# Design review: an antibody Fv against an Acb2/Tad1 hairpin domain protein

The target was a bacterial Acb2/Tad1 hairpin domain-containing protein, and the sequence used may represent only one domain of it.

Target sequence: MENQNLSYGGKLVGLNNTPTGNELVYQFKKNVAAKIDTLNDLRATSESQEQKRLCSVAITELEGALLWAVKALTFDK

The site lay on the target's helices and mixed charged, small polar and hydrophobic side chains. The binder was an antibody Fv of 223 residues, made of a heavy and a light variable domain.

Starting design: VH: QVQLQESGPGLVKPSETLSLTCTVSGFSVSIYGLHWVRQAPGKGLEWLGVIWYEDVPDYNTPFTSRLTISVDTSKNQFSLKLSSVTAADTAVYYCARMKVGGFAHWGQGTLVTVSS VL: EIVLTQSPDFQSVTPKEKVTITCRASQSVGHRLHWYQQKPDQSPKLLIKHVVFLESGIPSRFSGSGSGTDFTLTINSLEAEDAATYYCQQSSSLPWTFGQGTKLEIK

Predicted complex (target, then binder):
């Protein structure tokens, strides 16, 4: 059992729930989590309510894109 | 496991302020935004607003002058205040957590009746 | 704001039949459309997110399709427990909005 603290992005993308044996999906999720973390850090430090809102929307959009990306990456007929 | 529970007075007099609390467990309020949705008896669902991470609220247009949504991170609680209520504000009020644009987790709801 | 119009408002259906509910958006929502089931005196339950992705624990007889402005929820081989009101919801543009609902009853 891994005893690691995940970043904000890692928790949102479910990085620890990715099945082993699909390294491409794991790495793709990890990369998206890093971008989410960048937006989360900007949201936390911004002095603009509008910029914070844009960060929140962007994070939501990245979650949606990841959903479709995983479907594409696991597509095999 | 994620749980949300609404609480507050079930009866509010017209012109007064409706005040509700959503107590959450199983996730940090500092990570996820929380939404309020209501449903008048026999009617459909109406989104009221959200508070995003770090107290960034957005309200549905008809409520912008009457609605305040806030968060208390130390108590893992969200609050809703709706001022100047009328009978039209009688509804079941839900708090809900959005995931990937959809509301994946809902409280059980609490009925608030606006009556003299 | 984006108005979601569902069809039909009400449908009485026979078990094991296929049921189709539509949701039309007043402007494009892309793939940011979600479906809910609500039984009497219960909270709404998310069935499908982003048009096609079934939530964990939702039976495979439920499916979704569409994009842009025209969306469909399909229940393949209806079961008695599926009697409920169904809502669509968009997350493309604030404010988030719901369709007016479609009530399904079992004959």
């Amino acid at each position: 059992m891994e005893n690691q603290n995940l970043s904000y992005g890692g928790k949102l993308v479910g990085l620890n729930n990715t099945p082993t044996g699909n390294e491409l999906v794991y790495q793709f999720k990890k990369n998206v989590a890093a971008k989410i973390d960048t937006l989360n850090d900007l949201r936390a430090t911004s002095e603009s309510q509008e910029q914070k809102r844009l960060c929140s929307v962007a994070i939501t959009e990245l979650e949606g894109a990841l959903l479709w990306a995983v479907k594409a990456l696991t597509f095999d007929k | 496991q994620v749980q949300l529970q609404e609480s507050g007075p079930g009866l509010v007099k017209p012109s007064e302020t409706l005040s509700l609390t959503c107590t959450v467990s199983g996730f940090s309020v500092s990570i996820y935004g929380l939404h309020w949705v209501r449903q008048a008896p026999g009617k459909g669902l109406e989104w009221l607003g959200v508070i995003w991470y770090e107290d960034v609220p957005d309200y549905n247009t008809p409520f912008t002058s009457r609605l305040t949504i806030s968060v208390d991170t130390s108590k893992n609680q969200f609050s809703l205040k709706l001022s100047s209520v009328t009978a039209a504000d009688t509804a079941v009020y839900y708090c809900a957590r959005m995931k990937v644009g959809g509301f994946a987790h809902w409280g059980q709801g609490t009925l608030v009746t606006v009556s003299s | 704001e984006i108005v979601l119009t569902q069809s039909p408002d009400f449908q009485s259906v026979t078990p094991k039949e296929k049921v189709t509910i539509t949701c039309r958006a007043s402007q494009s929502v892309g793939h940011r459309l979600h479906w809910y089931q609500q039984k009497p005196d219960q909270s709404p339950k998310l069935l499908i997110k982003h048009v096609v992705f079934l939530e964990s624990g939702i039976p495979s007889r439920f499916s979704g399709s569409g994009s842009g402005t025209d969306f469909t929820l399909t229940i393949n081989s209806l079961e008695a427990e599926d009697a409920a009101t169904y809502y669509c919801q968009q997350s493309s543009s604030l404010p988030w909005t719901f369709g007016q609902g479609t009530k399904l009853e079992i004959k």

Binder residues carry the prefix H: for the heavy chain or L: for the light chain, and residues without a prefix belong to the target. Numbering is sequential along each chain and follows no antibody scheme. All structures and binding outcomes here were predicted by a model, and none was measured in an experiment.

Each candidate was made from the best design so far, called the parent, and was compared with it. The first parent was the starting design, which the model could not place on the target with confidence.

## The CDR-H2 and CDR-L2 loops

The first candidate combined H:E54F in CDR-H2 with L:H50M in CDR-L2, and it was less likely to bind, by the model. One mutation exchanged an acid for an aromatic ring, and the other replaced a ring capable of hydrogen bonding with a flexible, nonpolar chain. Neither parent nor candidate had a reliable binding mode, so contacts could not explain the result or divide it between the mutations. Both were dropped.

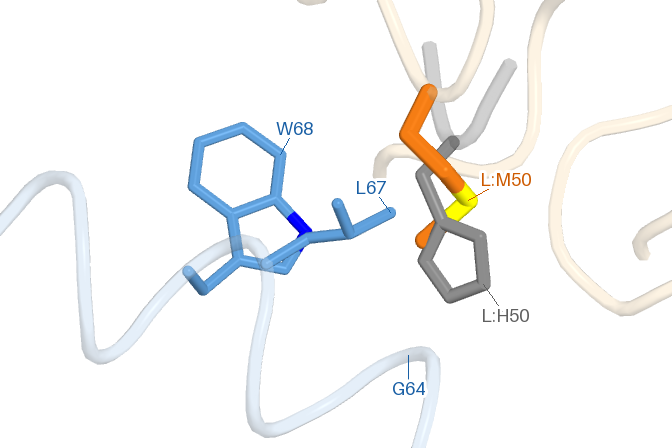
L:H50M is shown with target residues G64, L67 and W68, with the old side chain in gray, the new one in orange and the target's residues in blue. Each close-up shows one of several predicted models, with close polar atoms joined by dashes; the description keeps to bonds found in a majority of the models.

The next candidate carried H:V56N in CDR-H2, and the predicted effect was negative. A small hydrophobic side chain became a polar amide, which is generally more costly to bury. That may have mattered, but the placement of the Fv remained too uncertain to tell. The starting design stayed as the parent.

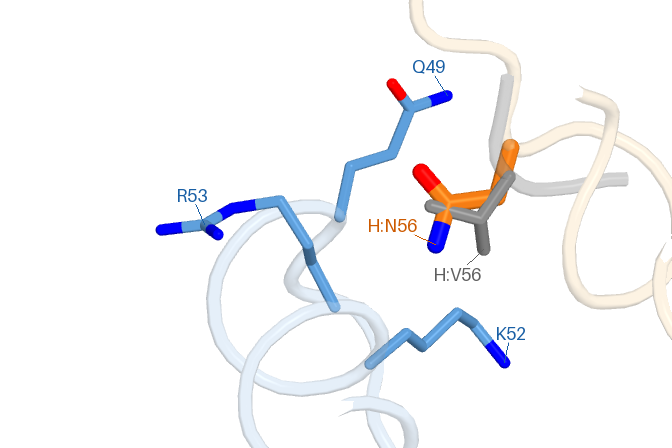
H:V56N is shown with target residues Q49, K52 and R53.

## CDR-H2 and the CDR3 loops

H:Y53N in CDR-H2 and H:V100A in CDR-H3 were made together, and the pair was computed to be favorable. The Fv now took up a defined position, with H:N53 against R43 and H:A100 against E63. Both mutations shortened a side chain, so either might have relieved crowding, and this candidate alone could not tell them apart. It became the parent.

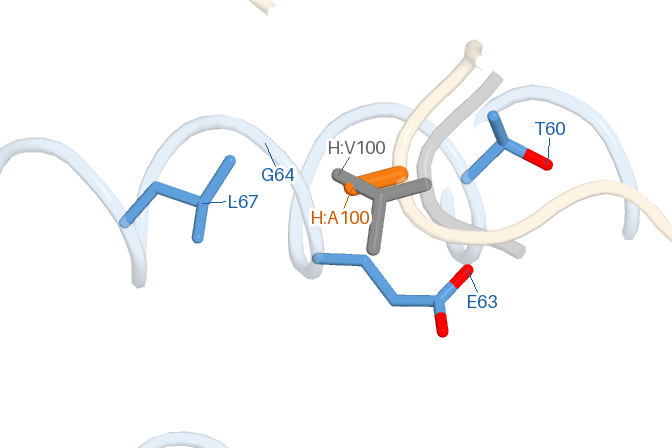
H:V100A is shown with target residues T60, E63, G64 and L67.

H:N53Y then put the tyrosine back in CDR-H2, and the modelled interaction got stronger. Asparagine had reached only R43, whereas tyrosine lay against both R43 and A44, probably because its broad ring could cover more of the helix surface. The backbone of H:A100 also gained a hydrogen bond to E63. This candidate, which was carried forward, differed from the start only by H:V100A. The advance over the start could therefore be assigned to the alanine.

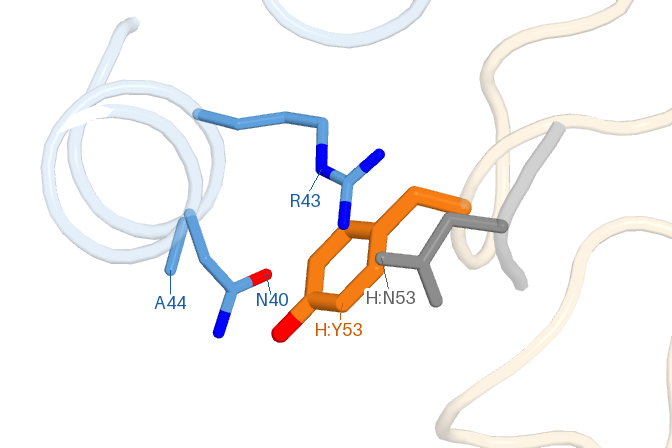
H:N53Y is shown with target residues N40, R43 and A44.

With L:S91P in CDR-L3, the Fv was expected to be a weaker binder. The serine had only grazed E61, and the proline made no lasting contact with the target. Elsewhere, the hydrogen bond from L:H50 to W68 disappeared. Proline restricts the backbone and lacks an amide hydrogen, so a change in loop shape seemed a likelier cause than the loss of a marginal contact. Serine was retained.

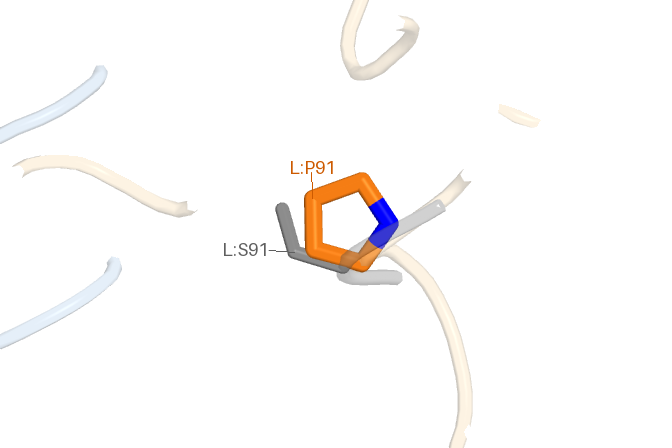
L:S91P is shown with no target residue near enough to be drawn.

H:A100Y, in CDR-H3, was computed to be unfavorable. Tyrosine touched E63 and L67, just as alanine had, but the backbone hydrogen bond to E63 was lost. The ring may have pushed the main chain out of position without reaching any new partner. Alanine stayed, having now outperformed both valine and tyrosine, which suggested that a small side chain let this loop approach the helix most closely.

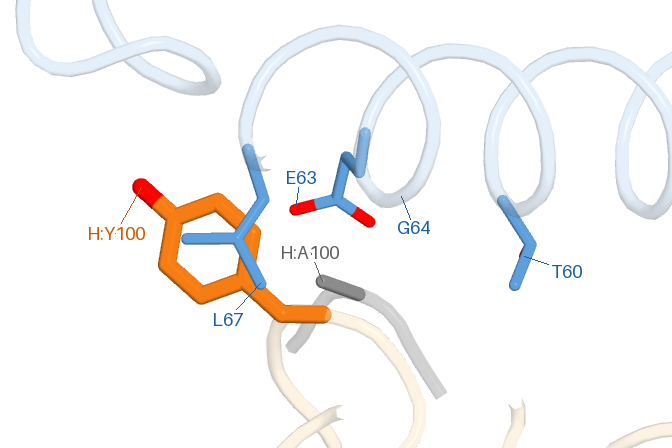
H:A100Y is shown with target residues T60, E63, G64 and L67.

## The CDR1 loops

For H:I31L in CDR-H1, the predicted effect was positive. Both residues rested against Y8 and formed a backbone hydrogen bond with it, while leucine gave up the contact that isoleucine had made with K11. The contacts thus did not explain the gain. Leucine branches farther from the backbone than isoleucine does, and it may have fitted the loop with less strain. The mutation joined H:V100A in the parent.

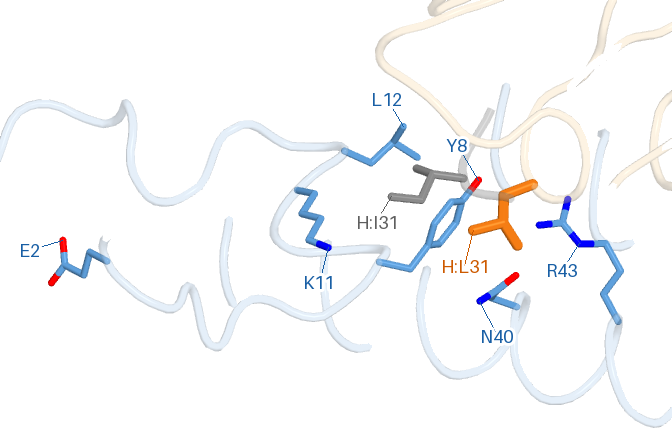
H:I31L is shown with nearby target residues, including Y8, K11 and L12.

L:R32Y in CDR-L1 made the Fv far less likely to bind, by the model. The arginine had lain against E61 and formed a salt bridge with it. With tyrosine there, the model could no longer settle on a position for the Fv. A neutral, rigid ring cannot supply the positive charge that complements a glutamate, so this pairing probably helped to anchor the light chain. Arginine was kept.

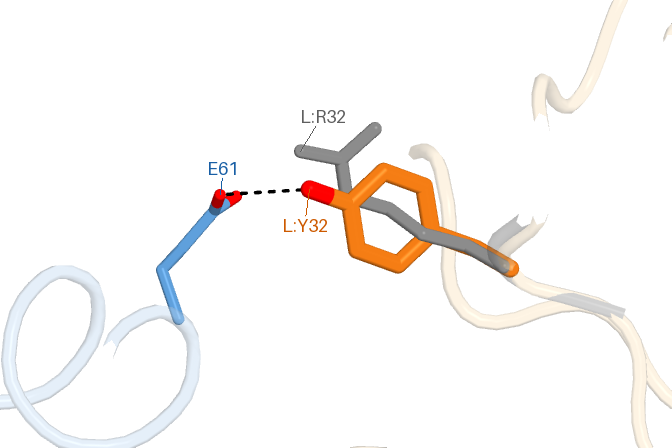
L:R32Y is shown with target residue E61.

## CDR-H2 and its surroundings

H:D58A in CDR-H2 left the modelled interaction about as strong as before. The aspartate had contacted R53 and formed a salt bridge with it, whereas alanine only brushed that residue. The hydrogen bond from L:H50 to W68 was also lost, but H:D55 gained a salt bridge with K52 and H:L31 came into contact with L12. These gains may have offset the losses, and the salt bridge to R53 appeared to be replaceable. The parent was left as it was.

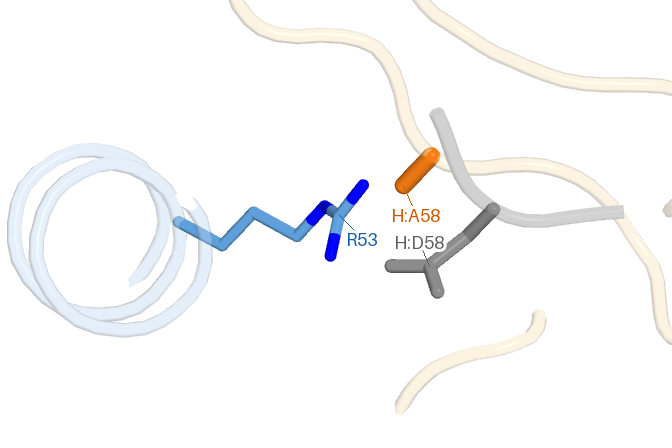
H:D58A is shown with target residue R53.

In the same loop, H:W52E gave a candidate that was expected to be a weaker binder. Tryptophan had covered S56 and V57, but glutamate reached only S56. Farther along the loop, H:D55 lost its backbone hydrogen bond to Q49, and H:D58 lost both its packing and its salt bridge with R53. The large indole probably supported the loop as well as shielding the nonpolar V57, and a further acid among H:E54, H:D55 and H:D58 may have added repulsion. The mutation was not kept.

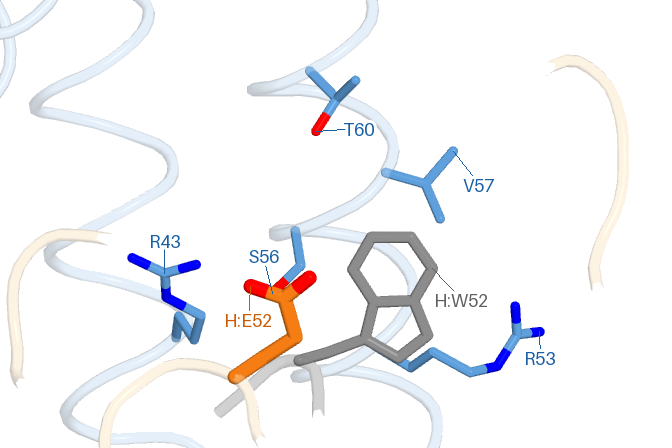
H:W52E is shown with nearby target residues, including R53, S56 and V57.

H:G33V added a side chain in CDR-H1, and the modelled interaction got much stronger. Glycine had made no consistent contact, and valine itself touched S56 and T60 only lightly. The larger changes were around it: H:W52 gained contact with R53 and a backbone hydrogen bond to S56, and H:M98 settled against T60. H:D58 lost its packing against R53 but kept the salt bridge. Valine may have filled a gap between the heavy-chain loops or stiffened a flexible backbone, seating its neighbors better on the helix. This candidate became the parent.

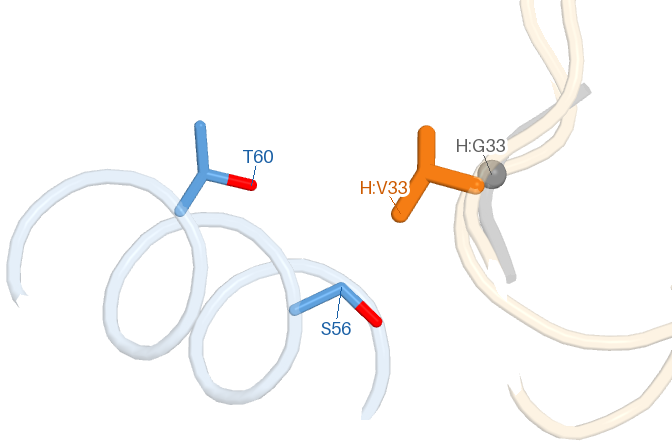
H:G33V is shown with target residues S56 and T60.

The predicted effect of H:Y53W, back in CDR-H2, was negative. Tryptophan met R43, A44 and K52, the same residues that tyrosine touched in this parent, so the contacts offered no explanation. Since the smaller asparagine had also fared worse, tyrosine may have had the best-matched size and shape of the three. It remained in place.

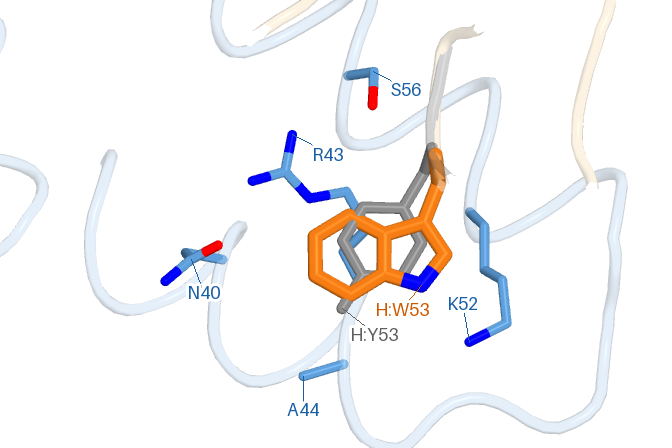
H:Y53W is shown with nearby target residues, including R43, A44 and K52.

## CDR-H3 and the flanking loops

H:K99A in CDR-H3 was computed to be roughly neutral. Lysine had made only glancing contact with L12 and E63, and alanine kept a similarly faint contact with E63. Although it lay near an acid, the lysine had formed no salt bridge, which may be why removing its charge mattered so little. The mutation was not carried forward.

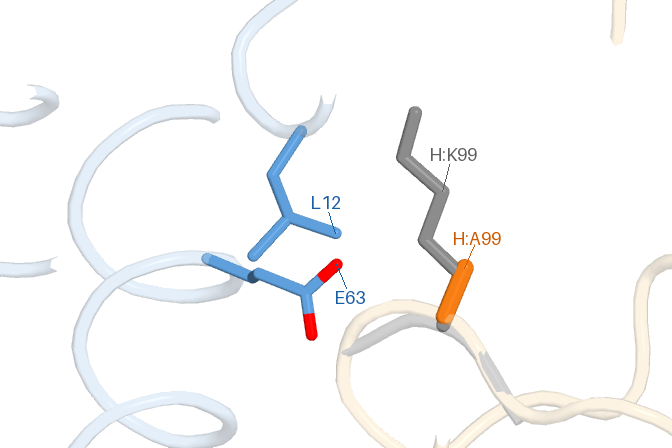
H:K99A is shown with target residues L12 and E63.

With L:R32F in CDR-L1, the Fv was expected to be a far weaker binder. The parent's salt bridge to E61 could no longer form, and the binding mode again became uncertain. Phenylalanine behaved as tyrosine had, so the tyrosine's hydroxyl was unlikely to have been the problem. Both results pointed to the loss of the positive charge, although a poor fit for aromatic rings could also explain them. The parent kept its arginine.

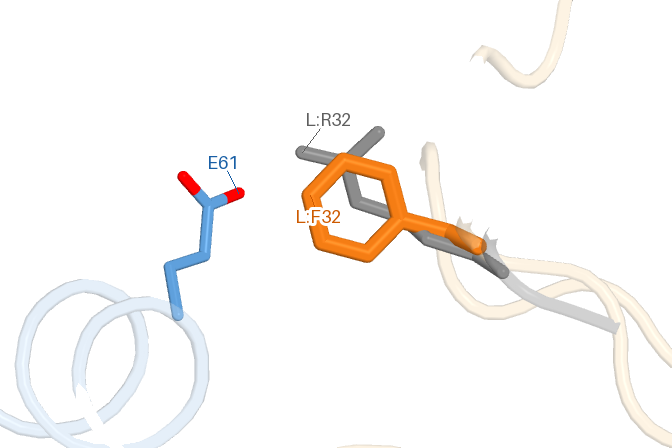
L:R32F is shown with target residue E61.

H:L31V in CDR-H1 was paired with L:F53M in CDR-L2, and the combination was computed to be strongly unfavorable. H:V31 kept the backbone hydrogen bond to Y8, but its packing shifted from Y8 to K11. L:M53 touched L67, W68 and K71, as the phenylalanine had. Elsewhere, H:W52 lost its contacts with R53 and V57 and its backbone hydrogen bond to S56, while H:D58 gained packing against R53 and L:R32 against E61.

Valine branches next to the backbone, as isoleucine does, and may have shifted the heavy-chain loops. Methionine may also have been a poor substitute for a flat ring beside W68. Neither mutation was tried alone, so the loss could not be assigned to one of them, and both were dropped.

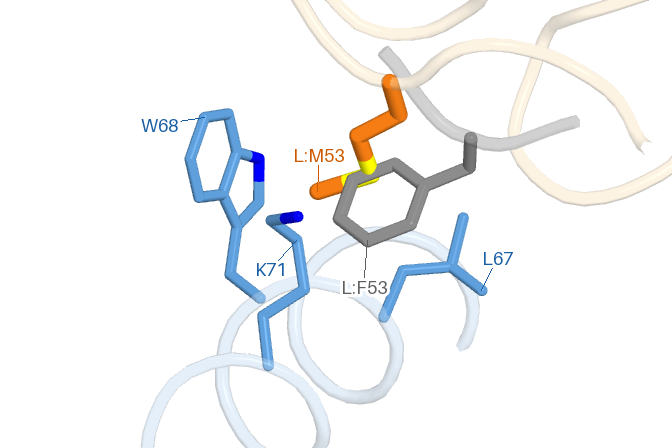
L:F53M is shown with target residues L67, W68 and K71.

## The whole interface

The best design overall was the candidate that introduced H:G33V, which also carried H:I31L and H:V100A. It was expected to be a far stronger binder than the start, and its interface was predicted with confidence.

Final design: VH: QVQLQESGPGLVKPSETLSLTCTVSGFSVSLYVLHWVRQAPGKGLEWLGVIWYEDVPDYNTPFTSRLTISVDTSKNQFSLKLSSVTAADTAVYYCARMKAGGFAHWGQGTLVTVSS VL: EIVLTQSPDFQSVTPKEKVTITCRASQSVGHRLHWYQQKPDQSPKLLIKHVVFLESGIPSRFSGSGSGTDFTLTINSLEAEDAATYYCQQSSSLPWTFGQGTKLEIK

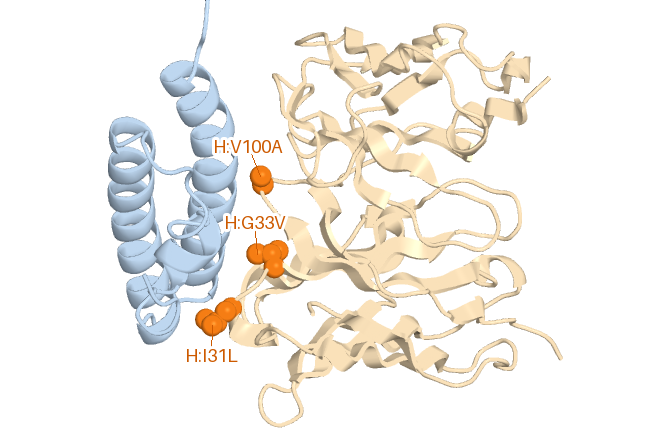
The whole final complex is shown with the target in pale blue, the binder in pale orange and the side chains that differ from the start as orange spheres.

In the heavy chain, the predictions favored a small alanine at H:100, with its backbone hydrogen bonded to E63, and valine over glycine at H:33, where it appeared to support H:W52 and H:M98. They favored tryptophan at H:52 across R53, S56 and V57, tyrosine at H:53 against R43, A44 and K52, and leucine at H:31 beside Y8. H:Y32 on Y8 and L12, the H:D55 backbone at Q49, and H:V56 against Q49, K52 and R53 completed this side of the interface.

In the light chain, the clearest preference was for arginine at L:32, paired with E61. The patch around L67 and W68 was covered by L:H31, the framework residue L:K49, L:H50, L:V52 and L:F53, although no single mutation tested what these positions needed.

The predictions argued against aromatic rings at L:32, larger side chains at H:100, an acid at H:52, asparagine or tryptophan at H:53, proline at L:91, and the combination of H:L31V with L:F53M. Asparagine at H:56 was also disfavored, though only in a design without a defined binding mode. H:D58 and H:K99 each accepted alanine with little predicted change, making them the positions with the most evident room for variation. Overall, the predictions favored a binder that kept the charge pair at E61 and fitted its heavy-chain loops closely enough to the helices for their backbones to form hydrogen bonds.